The challenge of this site on small ribosomal subunit protein uS7, from Rickettsia peacockii, is its mixed chemistry. A binder must cover a greasy strip of methionine, alanines and phenylalanines, running along a helix and into a loop, while accommodating the lysines and carboxylates beside it.

Target sequence: MSRRHAAEKRVILPDMKYNSILLSRFINNIMKEGKKALAEKIVYSAFNKIEKKHRVDPYQTFNNAMHNVKPHLEVTSVRVGGANYQVPTHVDERRGYALASRWIINAASKRSEKMMIDKLAEELFEASNNRGVAIKKKEDTHKMAEANKAFSHFSPKKMK

Starting minibinder, 87 residues: ESEEARERRARMTQQEIMRAFAARRRARGAGSESEDDLYDDFREFLRDDLGFSDEDIERLVEELRRIGLGDLLAAADSLEEDERLYQ

The structures and the changes in binding are all a model's predictions, with nothing measured. Each round mutates the binder and is compared with the baseline, the best design so far.

## Round 1: Thr13, Gln14, Leu79

We begin with glutamine in place of Thr13, glutamate in place of Gln14 and aspartate in place of Leu79. Thr13 touches target Gln86, and Leu79 covers target Lys137, Asp140 and Met144. Gln14 lies against target Met144, Ala147, Asn148 and Phe151, hydrogen bonding to the Asn148 backbone.

By the model, this design is less likely to bind, and it is dropped. No reliable pose emerges, but aspartate beside target Asp140 could be repulsive, and glutamate may be costly to bury.

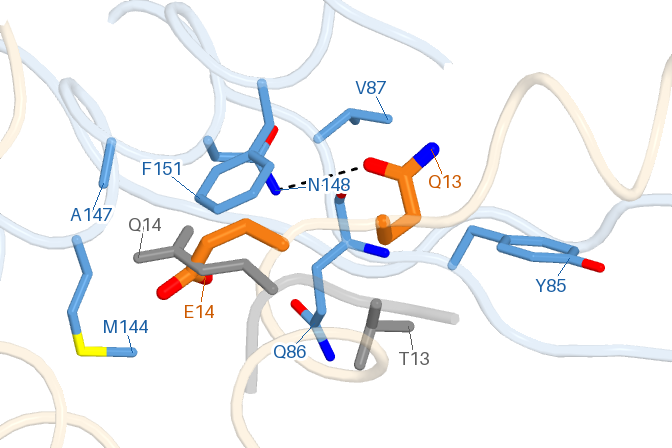
Glutamate in place of Gln14 and glutamine in place of Thr13 near target Gln86, Asn148 and Phe151, with old side chains gray, new ones orange and target residues blue. In every panel, a dashed line is a polar contact in that particular model; the discussion ignores those that don't recur across predictions.

## Round 2: Gln15, Met18

Binder helix 2 takes tyrosine in place of Gln15, which hydrogen bonds to target Gln86, and isoleucine in place of Met18, which rests on target Phe151.

Predicted binding becomes less likely, so the baseline stays. The docking is uncertain; tyrosine may not reproduce the hydrogen bond, or branched isoleucine may not reach the ring.

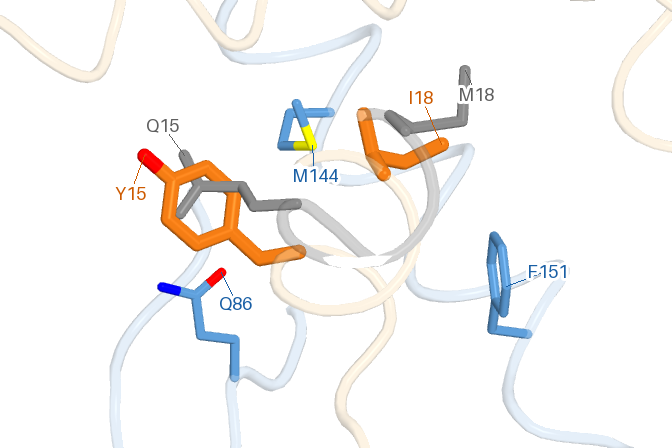
Tyrosine in place of Gln15 and isoleucine in place of Met18, with target Gln86, Met144 and Phe151.

## Round 3: Gln14, Gln15, Leu72

Next come asparagine in place of Gln14, arginine in place of Gln15 and phenylalanine in place of Leu72. The glutamines hydrogen bond to target Asn148 and Gln86, while Leu72, in helix 5, sits on target Met144 and Ala147.

The model rates the variant less likely to bind, and it is discarded. With no dependable structure, I can only suspect lost hydrogen bonds or crowding by the new ring.

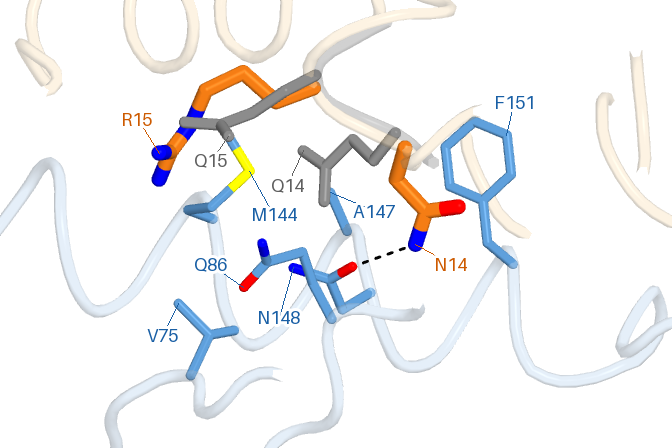
Asparagine in place of Gln14 and arginine in place of Gln15, with target Gln86, Asn148 and Phe151.

## Round 4: Ala10, Gln14, Ile67

This round puts valine in place of Ala10, tryptophan in place of Gln14 and asparagine in place of Ile67. Ala10 grazes target Ser155 and Lys157, Gln14 adjoins target Phe151, and Ile67, in helix 4, lies across target Lys143, Glu146 and Ala147.

The result is less likely to bind by the model, and is not kept. Its placement is unresolved, though tryptophan could be too bulky and asparagine too polar.

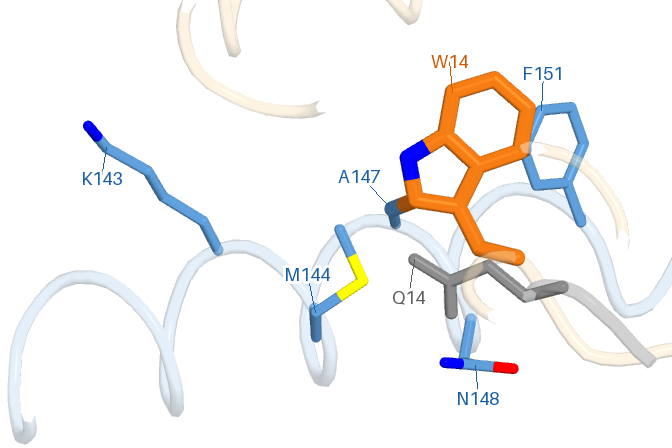
Tryptophan in place of Gln14, with target Met144, Ala147, Asn148 and Phe151.

## Round 5: Arg6, Arg9, Gln14

Now we have lysine in place of Arg6, glycine in place of Arg9 and proline in place of Gln14. Arg6 has no lasting contact, Arg9 brushes target Pro156, and Gln14 holds its hydrogen bond to target Asn148.

The model finds this design more likely to bind, and it becomes the baseline. Pro14 fits against target Asn148 and Phe151 without that bond, Gly9 grazes target Met159, and Lys6 stays free. Binder Ser78 gains a hydrogen bond to target Asp140, while Met18 leaves target Phe151 and Ala75 and Ala76 stop packing against target Met144. Proline plausibly steadies the start of helix 2 and offers a compact nonpolar face, but the three mutations cannot be separated.

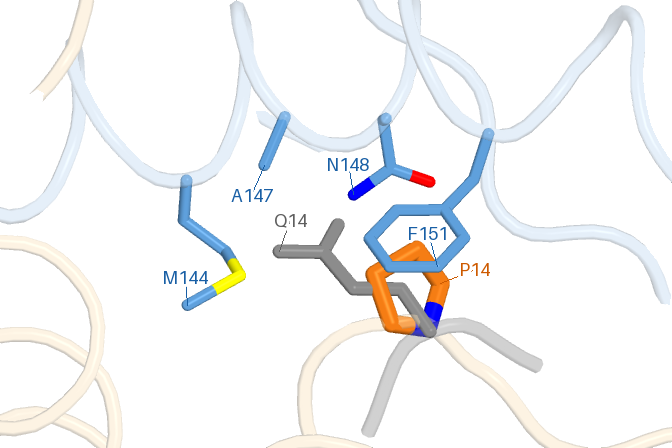
Proline in place of Gln14, with target Met144, Ala147, Asn148 and Phe151.

## Round 6: Ile67, Leu72

The mutations are arginine in place of Ile67 and methionine in place of Leu72. Together the old residues cover target Lys143, Met144, Glu146 and Ala147.

Binding is far less likely by the model, and both are abandoned. There is no trustworthy pose. Although arginine might seem a partner for target Glu146, this spot probably needs hydrocarbon over the alanine and the stems of its charged neighbors.

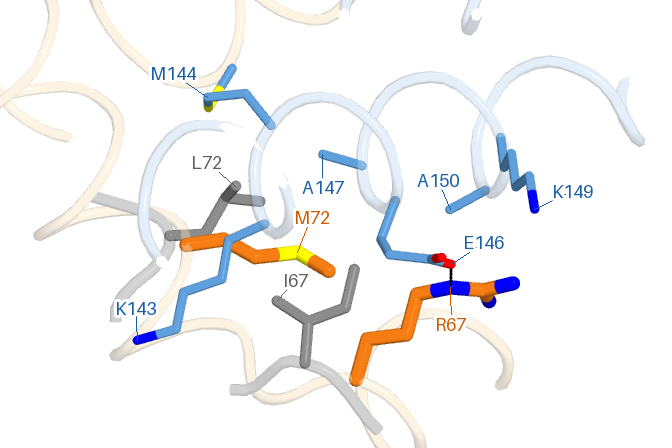
Arginine in place of Ile67 and methionine in place of Leu72, with target Lys143, Met144, Glu146 and Ala147.

## Round 7: Glu7, Glu63, Asp71

The binder receives phenylalanine in place of Glu7, serine in place of Glu63 and glutamate in place of Asp71. Glu7 has no regular partner, Glu63 touches target Ala150, and Asp71 leans on target Lys143.

The predicted chance of binding hardly moves, so the baseline stands. In a shifted pose, Phe7 meets target Lys158 and Met159, Ser63 only skims Ala150, and Glu71 keeps Lys143. Binder Ala10 gains a backbone hydrogen bond to target Ser155, but Phe52 loses target Pro156, so gains and losses may cancel.

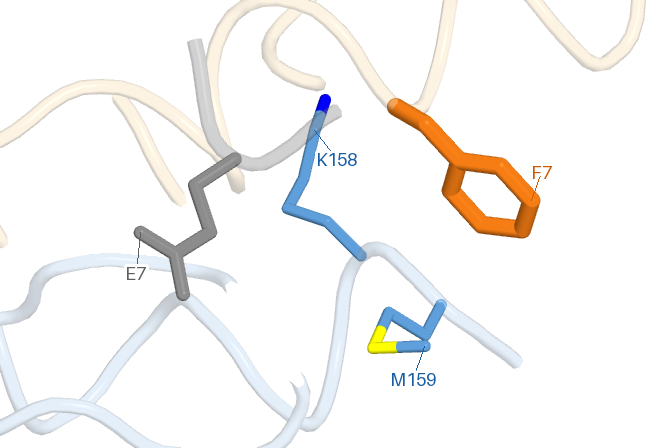
Phenylalanine in place of Glu7 near target Lys158 and Met159, with the old binder laid onto the new pose.

## Round 8: Ala10, Pro14, Leu72

Here we try leucine in place of Ala10, asparagine in place of Pro14 and phenylalanine in place of Leu72. Ala10 now lacks a stable contact, Pro14 meets target Asn148 and Phe151, and Leu72 covers target Lys143, Met144 and Ala147.

The model judges this combination far less likely to bind, and it is rejected. It cannot be placed reliably. Losing the proline ring and forcing an aromatic into leucine's space are both plausible causes.

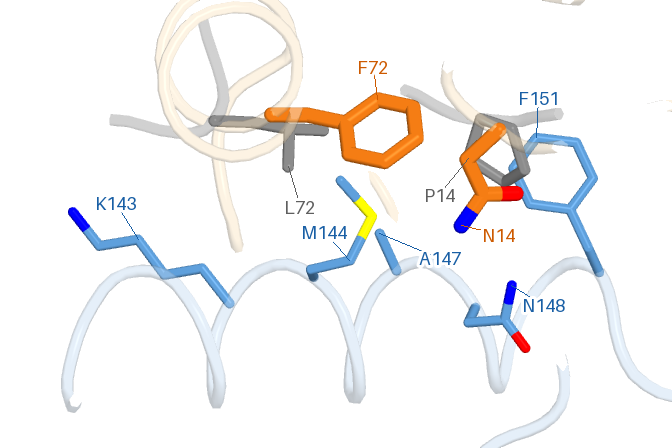
Asparagine in place of Pro14 and phenylalanine in place of Leu72, with target Met144, Ala147, Asn148 and Phe151.

## Round 9: Ile67, Asp82

This variant has aspartate in place of Ile67, which lies on target Lys143, Glu146 and Ala147, and glutamine in place of Asp82, which forms a salt bridge with target Lys137.

It comes out far less likely to bind by the model, leaving the baseline unchanged. No convincing complex forms. I suspect the carboxylate is repelled by target Glu146, and removing the salt bridge may add to the cost.

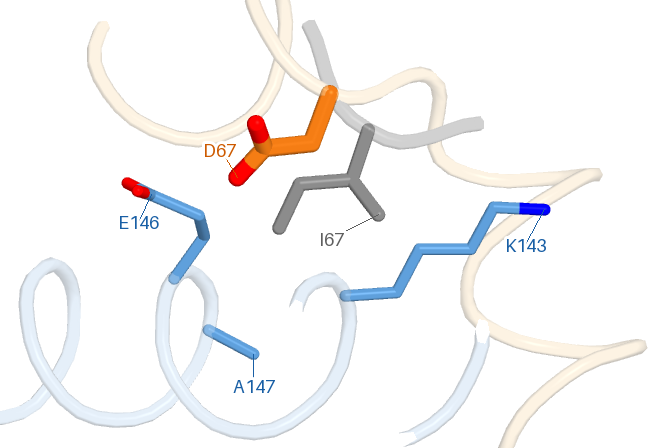
Aspartate in place of Ile67, with target Lys143, Glu146 and Ala147.

## Round 10: Asp36, Phe52

Helix 3 gets glutamate in place of Asp36, which has no persistent target contact. A loop gets tyrosine in place of Phe52, which rests on target Phe154, Ser155 and Pro156.

By the model, the pair makes binding more likely, and both are carried forward. Tyr52 keeps the same partners, Glu36 stays off the target, and binder Glu63 now reaches target Phe154. The hydroxyl may suit a partly exposed rim, though its effect is not isolated.

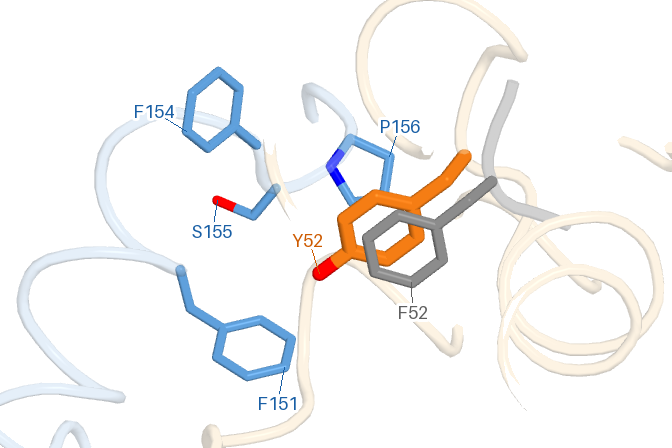
Tyrosine in place of Phe52, with target Phe151, Phe154, Ser155 and Pro156.

## Round 11: Arg19, Asp77

Next are valine in place of Arg19, in helix 2, and glutamate in place of Asp77, in helix 5. Neither old residue consistently touches the target.

The design is more likely to bind, according to the model, and is the new baseline. The contacts do not explain why: neither new residue engages the target, binder Asp71 loses a salt bridge to target Lys143, and Asp82 packs less against target Lys137. Glutamate's greater helix propensity might help the fold.

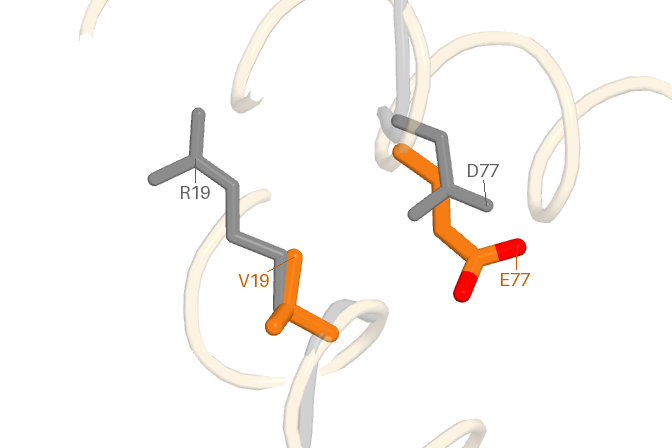
Valine in place of Arg19 and glutamate in place of Asp77, with no target residue near enough to draw.

## Round 12: Thr13, Arg59, Leu64

We put histidine in place of Thr13, valine in place of Arg59 and methionine in place of Leu64. Thr13 contacts target Gln86, Arg59 target Phe154, and Leu64 target Ala147 and Phe151.

The model sees about the same likelihood of binding, and none is retained. His13 hydrogen bonds to the backbone of target Asn84 and Gln86, and Val59 and Met64 preserve the old contacts. Perhaps offsetting this, binder Leu60 loses target Ala150, and Leu79 loses target Lys137 and Asp140.

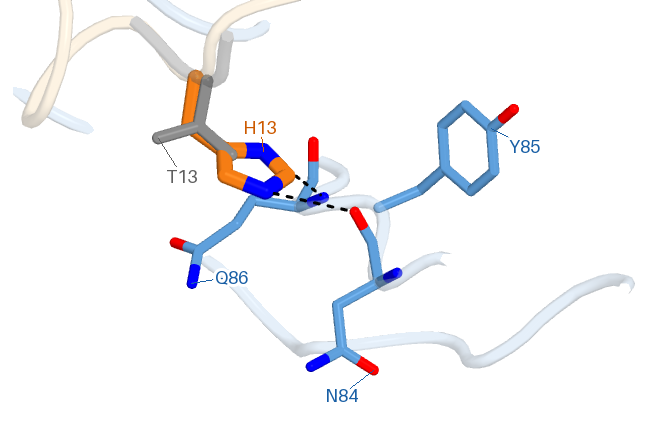
Histidine in place of Thr13, with target Asn84, Tyr85 and Gln86.

## Round 13: Glu7, Glu63, Ala76

This round brings leucine in place of Glu7, threonine in place of Glu63 and asparagine in place of Ala76. Glu7 is unengaged, Glu63 touches target Ala150 and Phe154, and Ala76 grazes target Met144.

Predicted binding is essentially unchanged, as is the baseline. Leu7 brushes target Met159, Thr63 keeps only Ala150, and Asn76 settles against Met144. These look like small trades at the interface's edge.

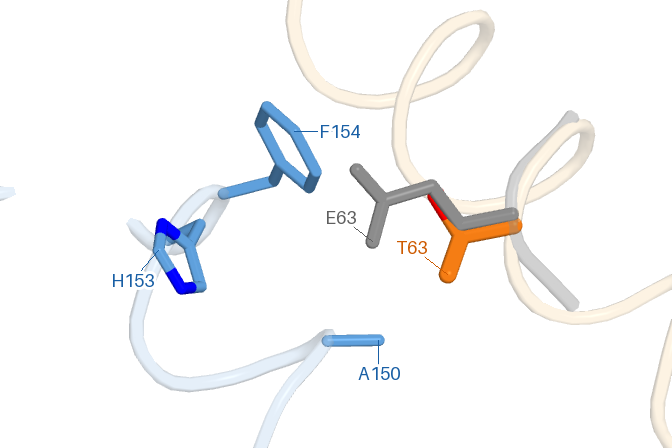
Threonine in place of Glu63, with target Ala150, His153 and Phe154.

## Round 14: Pro14, Asp56

The changes are asparagine in place of Pro14, which sits on target Asn148 and Phe151, and glutamate in place of Asp56, which flanks target Phe154.

By the model, binding becomes far less likely, so neither stays. No pose is credible. Since the second mutation is conservative and every design with Asn14 has fared poorly, I suspect the lost proline, although Glu56 could contribute.

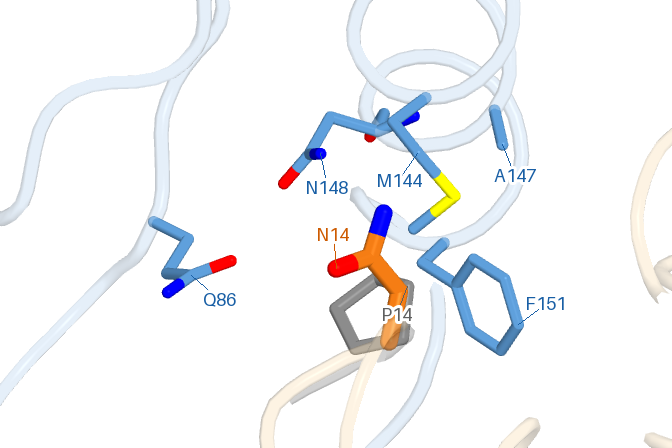
Asparagine in place of Pro14, with target Met144, Ala147, Asn148 and Phe151.

## Round 15: Gly51, Glu62

Alanine goes in place of Gly51, a loop residue skimming target Pro156, and in place of Glu62, which has no settled contact.

The variant is about as likely to bind by the model, and is set aside. Neither alanine adds a contact, which may be why. Elsewhere, hydrogen bonds to target Lys157 and Asn106 appear, while the salt bridge to target Lys137 goes.

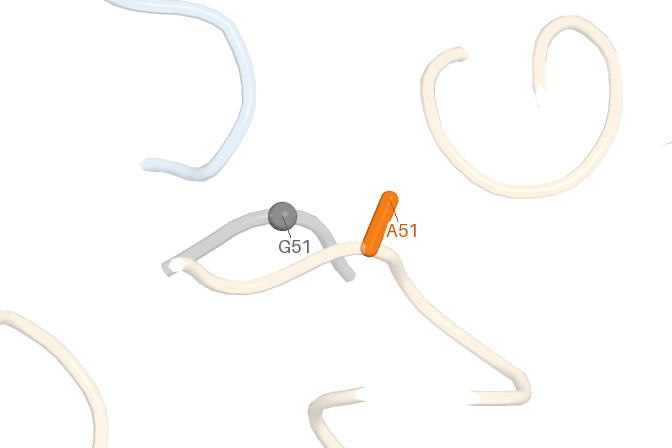
Alanine in place of Gly51, with no target residue near enough to draw.

## Round 16: Lys6, Gln15, Tyr52

Now come leucine in place of Lys6, arginine in place of Gln15 and phenylalanine in place of Tyr52. Lys6 touches target Pro156, Gln15 grazes target Gln86 and Met144, and Tyr52 spans target Phe151, Phe154, Ser155 and Pro156.

The modelled likelihood of binding stays level, and the baseline holds. Phe52 retains only Phe151, but Leu6 adds target Lys158, Arg15 lies on Met144, and binder Glu1 and Glu7 form salt bridges with target Lys157 and Lys160. These gains may compensate for the ring's smaller footprint.

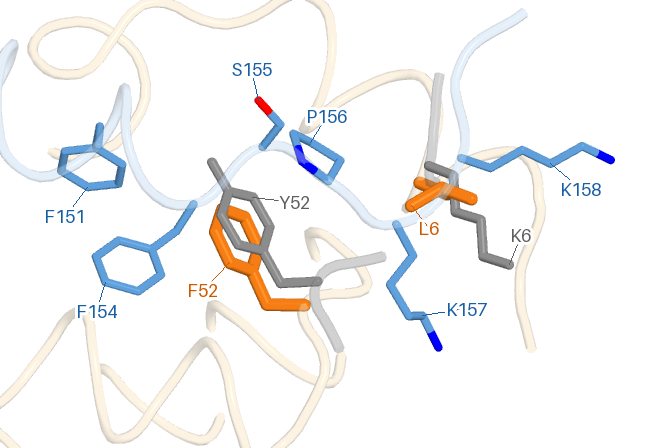
Phenylalanine in place of Tyr52 and leucine in place of Lys6, with target Phe151, Phe154, Pro156 and Lys158.

## Round 17: Glu7, Pro14

The binder takes tryptophan in place of Glu7, which has no firm contact, and valine in place of Pro14, which rests on target Asn148 and Phe151.

The model makes this design less likely to bind, and it is not adopted. Trp7 packs against target Ser152, Phe154 and Ser155, hydrogen bonding to the last, and Val14 adds target Met144 and Ala147. However, the pose shifts: binder Glu63 loses target Ala150, and Leu79 loses target Lys137 and Asp140. The new contacts may come at the expense of seating helices 4 and 5.

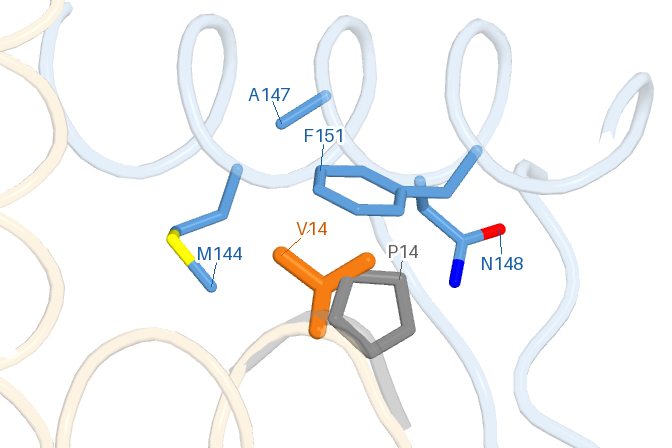
Valine in place of Pro14, with target Met144, Ala147, Asn148 and Phe151.

## What the target wants

The best design is that of round 11, which by the model is far more likely to bind than the start, though its predicted interface is only moderately confident. It carries Lys6, Gly9, Pro14, Val19, Glu36, Tyr52 and Glu77.

Final sequence: ESEEAKERGARMTPQEIMVAFAARRRARGAGSESEEDLYDDFREFLRDDLGYSDEDIERLVEELRRIGLGDLLAAAESLEEDERLYQ

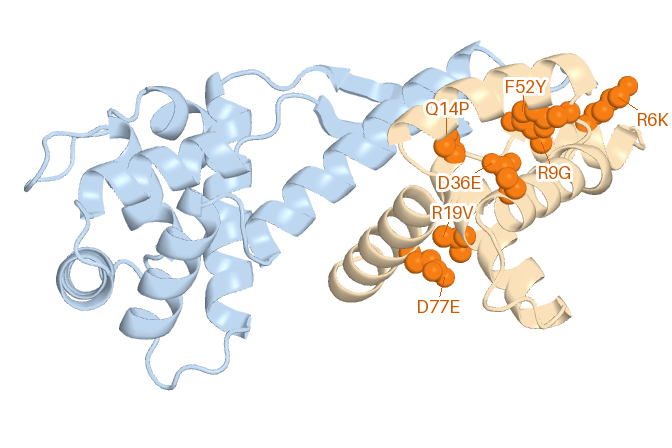
The final complex, with the target pale blue, the binder pale orange and side chains that differ from the start as orange spheres.

The predictions favor continuous nonpolar cover along the target helix. Binder Pro14, Ile17, Tyr52, Leu60 and Leu64 gather around target Phe151, with Tyr52 and Leu60 also reaching Phe154. Binder Ile67, Leu72 and Leu79 extend that cover over target Ala147 and Met144, and Asp82 ends it with a salt bridge to target Lys137.

In the binder, the preferred choices appear to be proline at 14, an aromatic ring at 52, and aliphatic side chains at 67, 72 and 79, although every mutation was tested in company. Positions 59 and 63 seem tolerant. The predictions argue against polar or charged residues at 67, phenylalanine at 72 and replacing Pro14. Extra contacts with the target's C-terminal tail bring no clear predicted benefit, so preserving the central packing looks more useful than adding to the rim.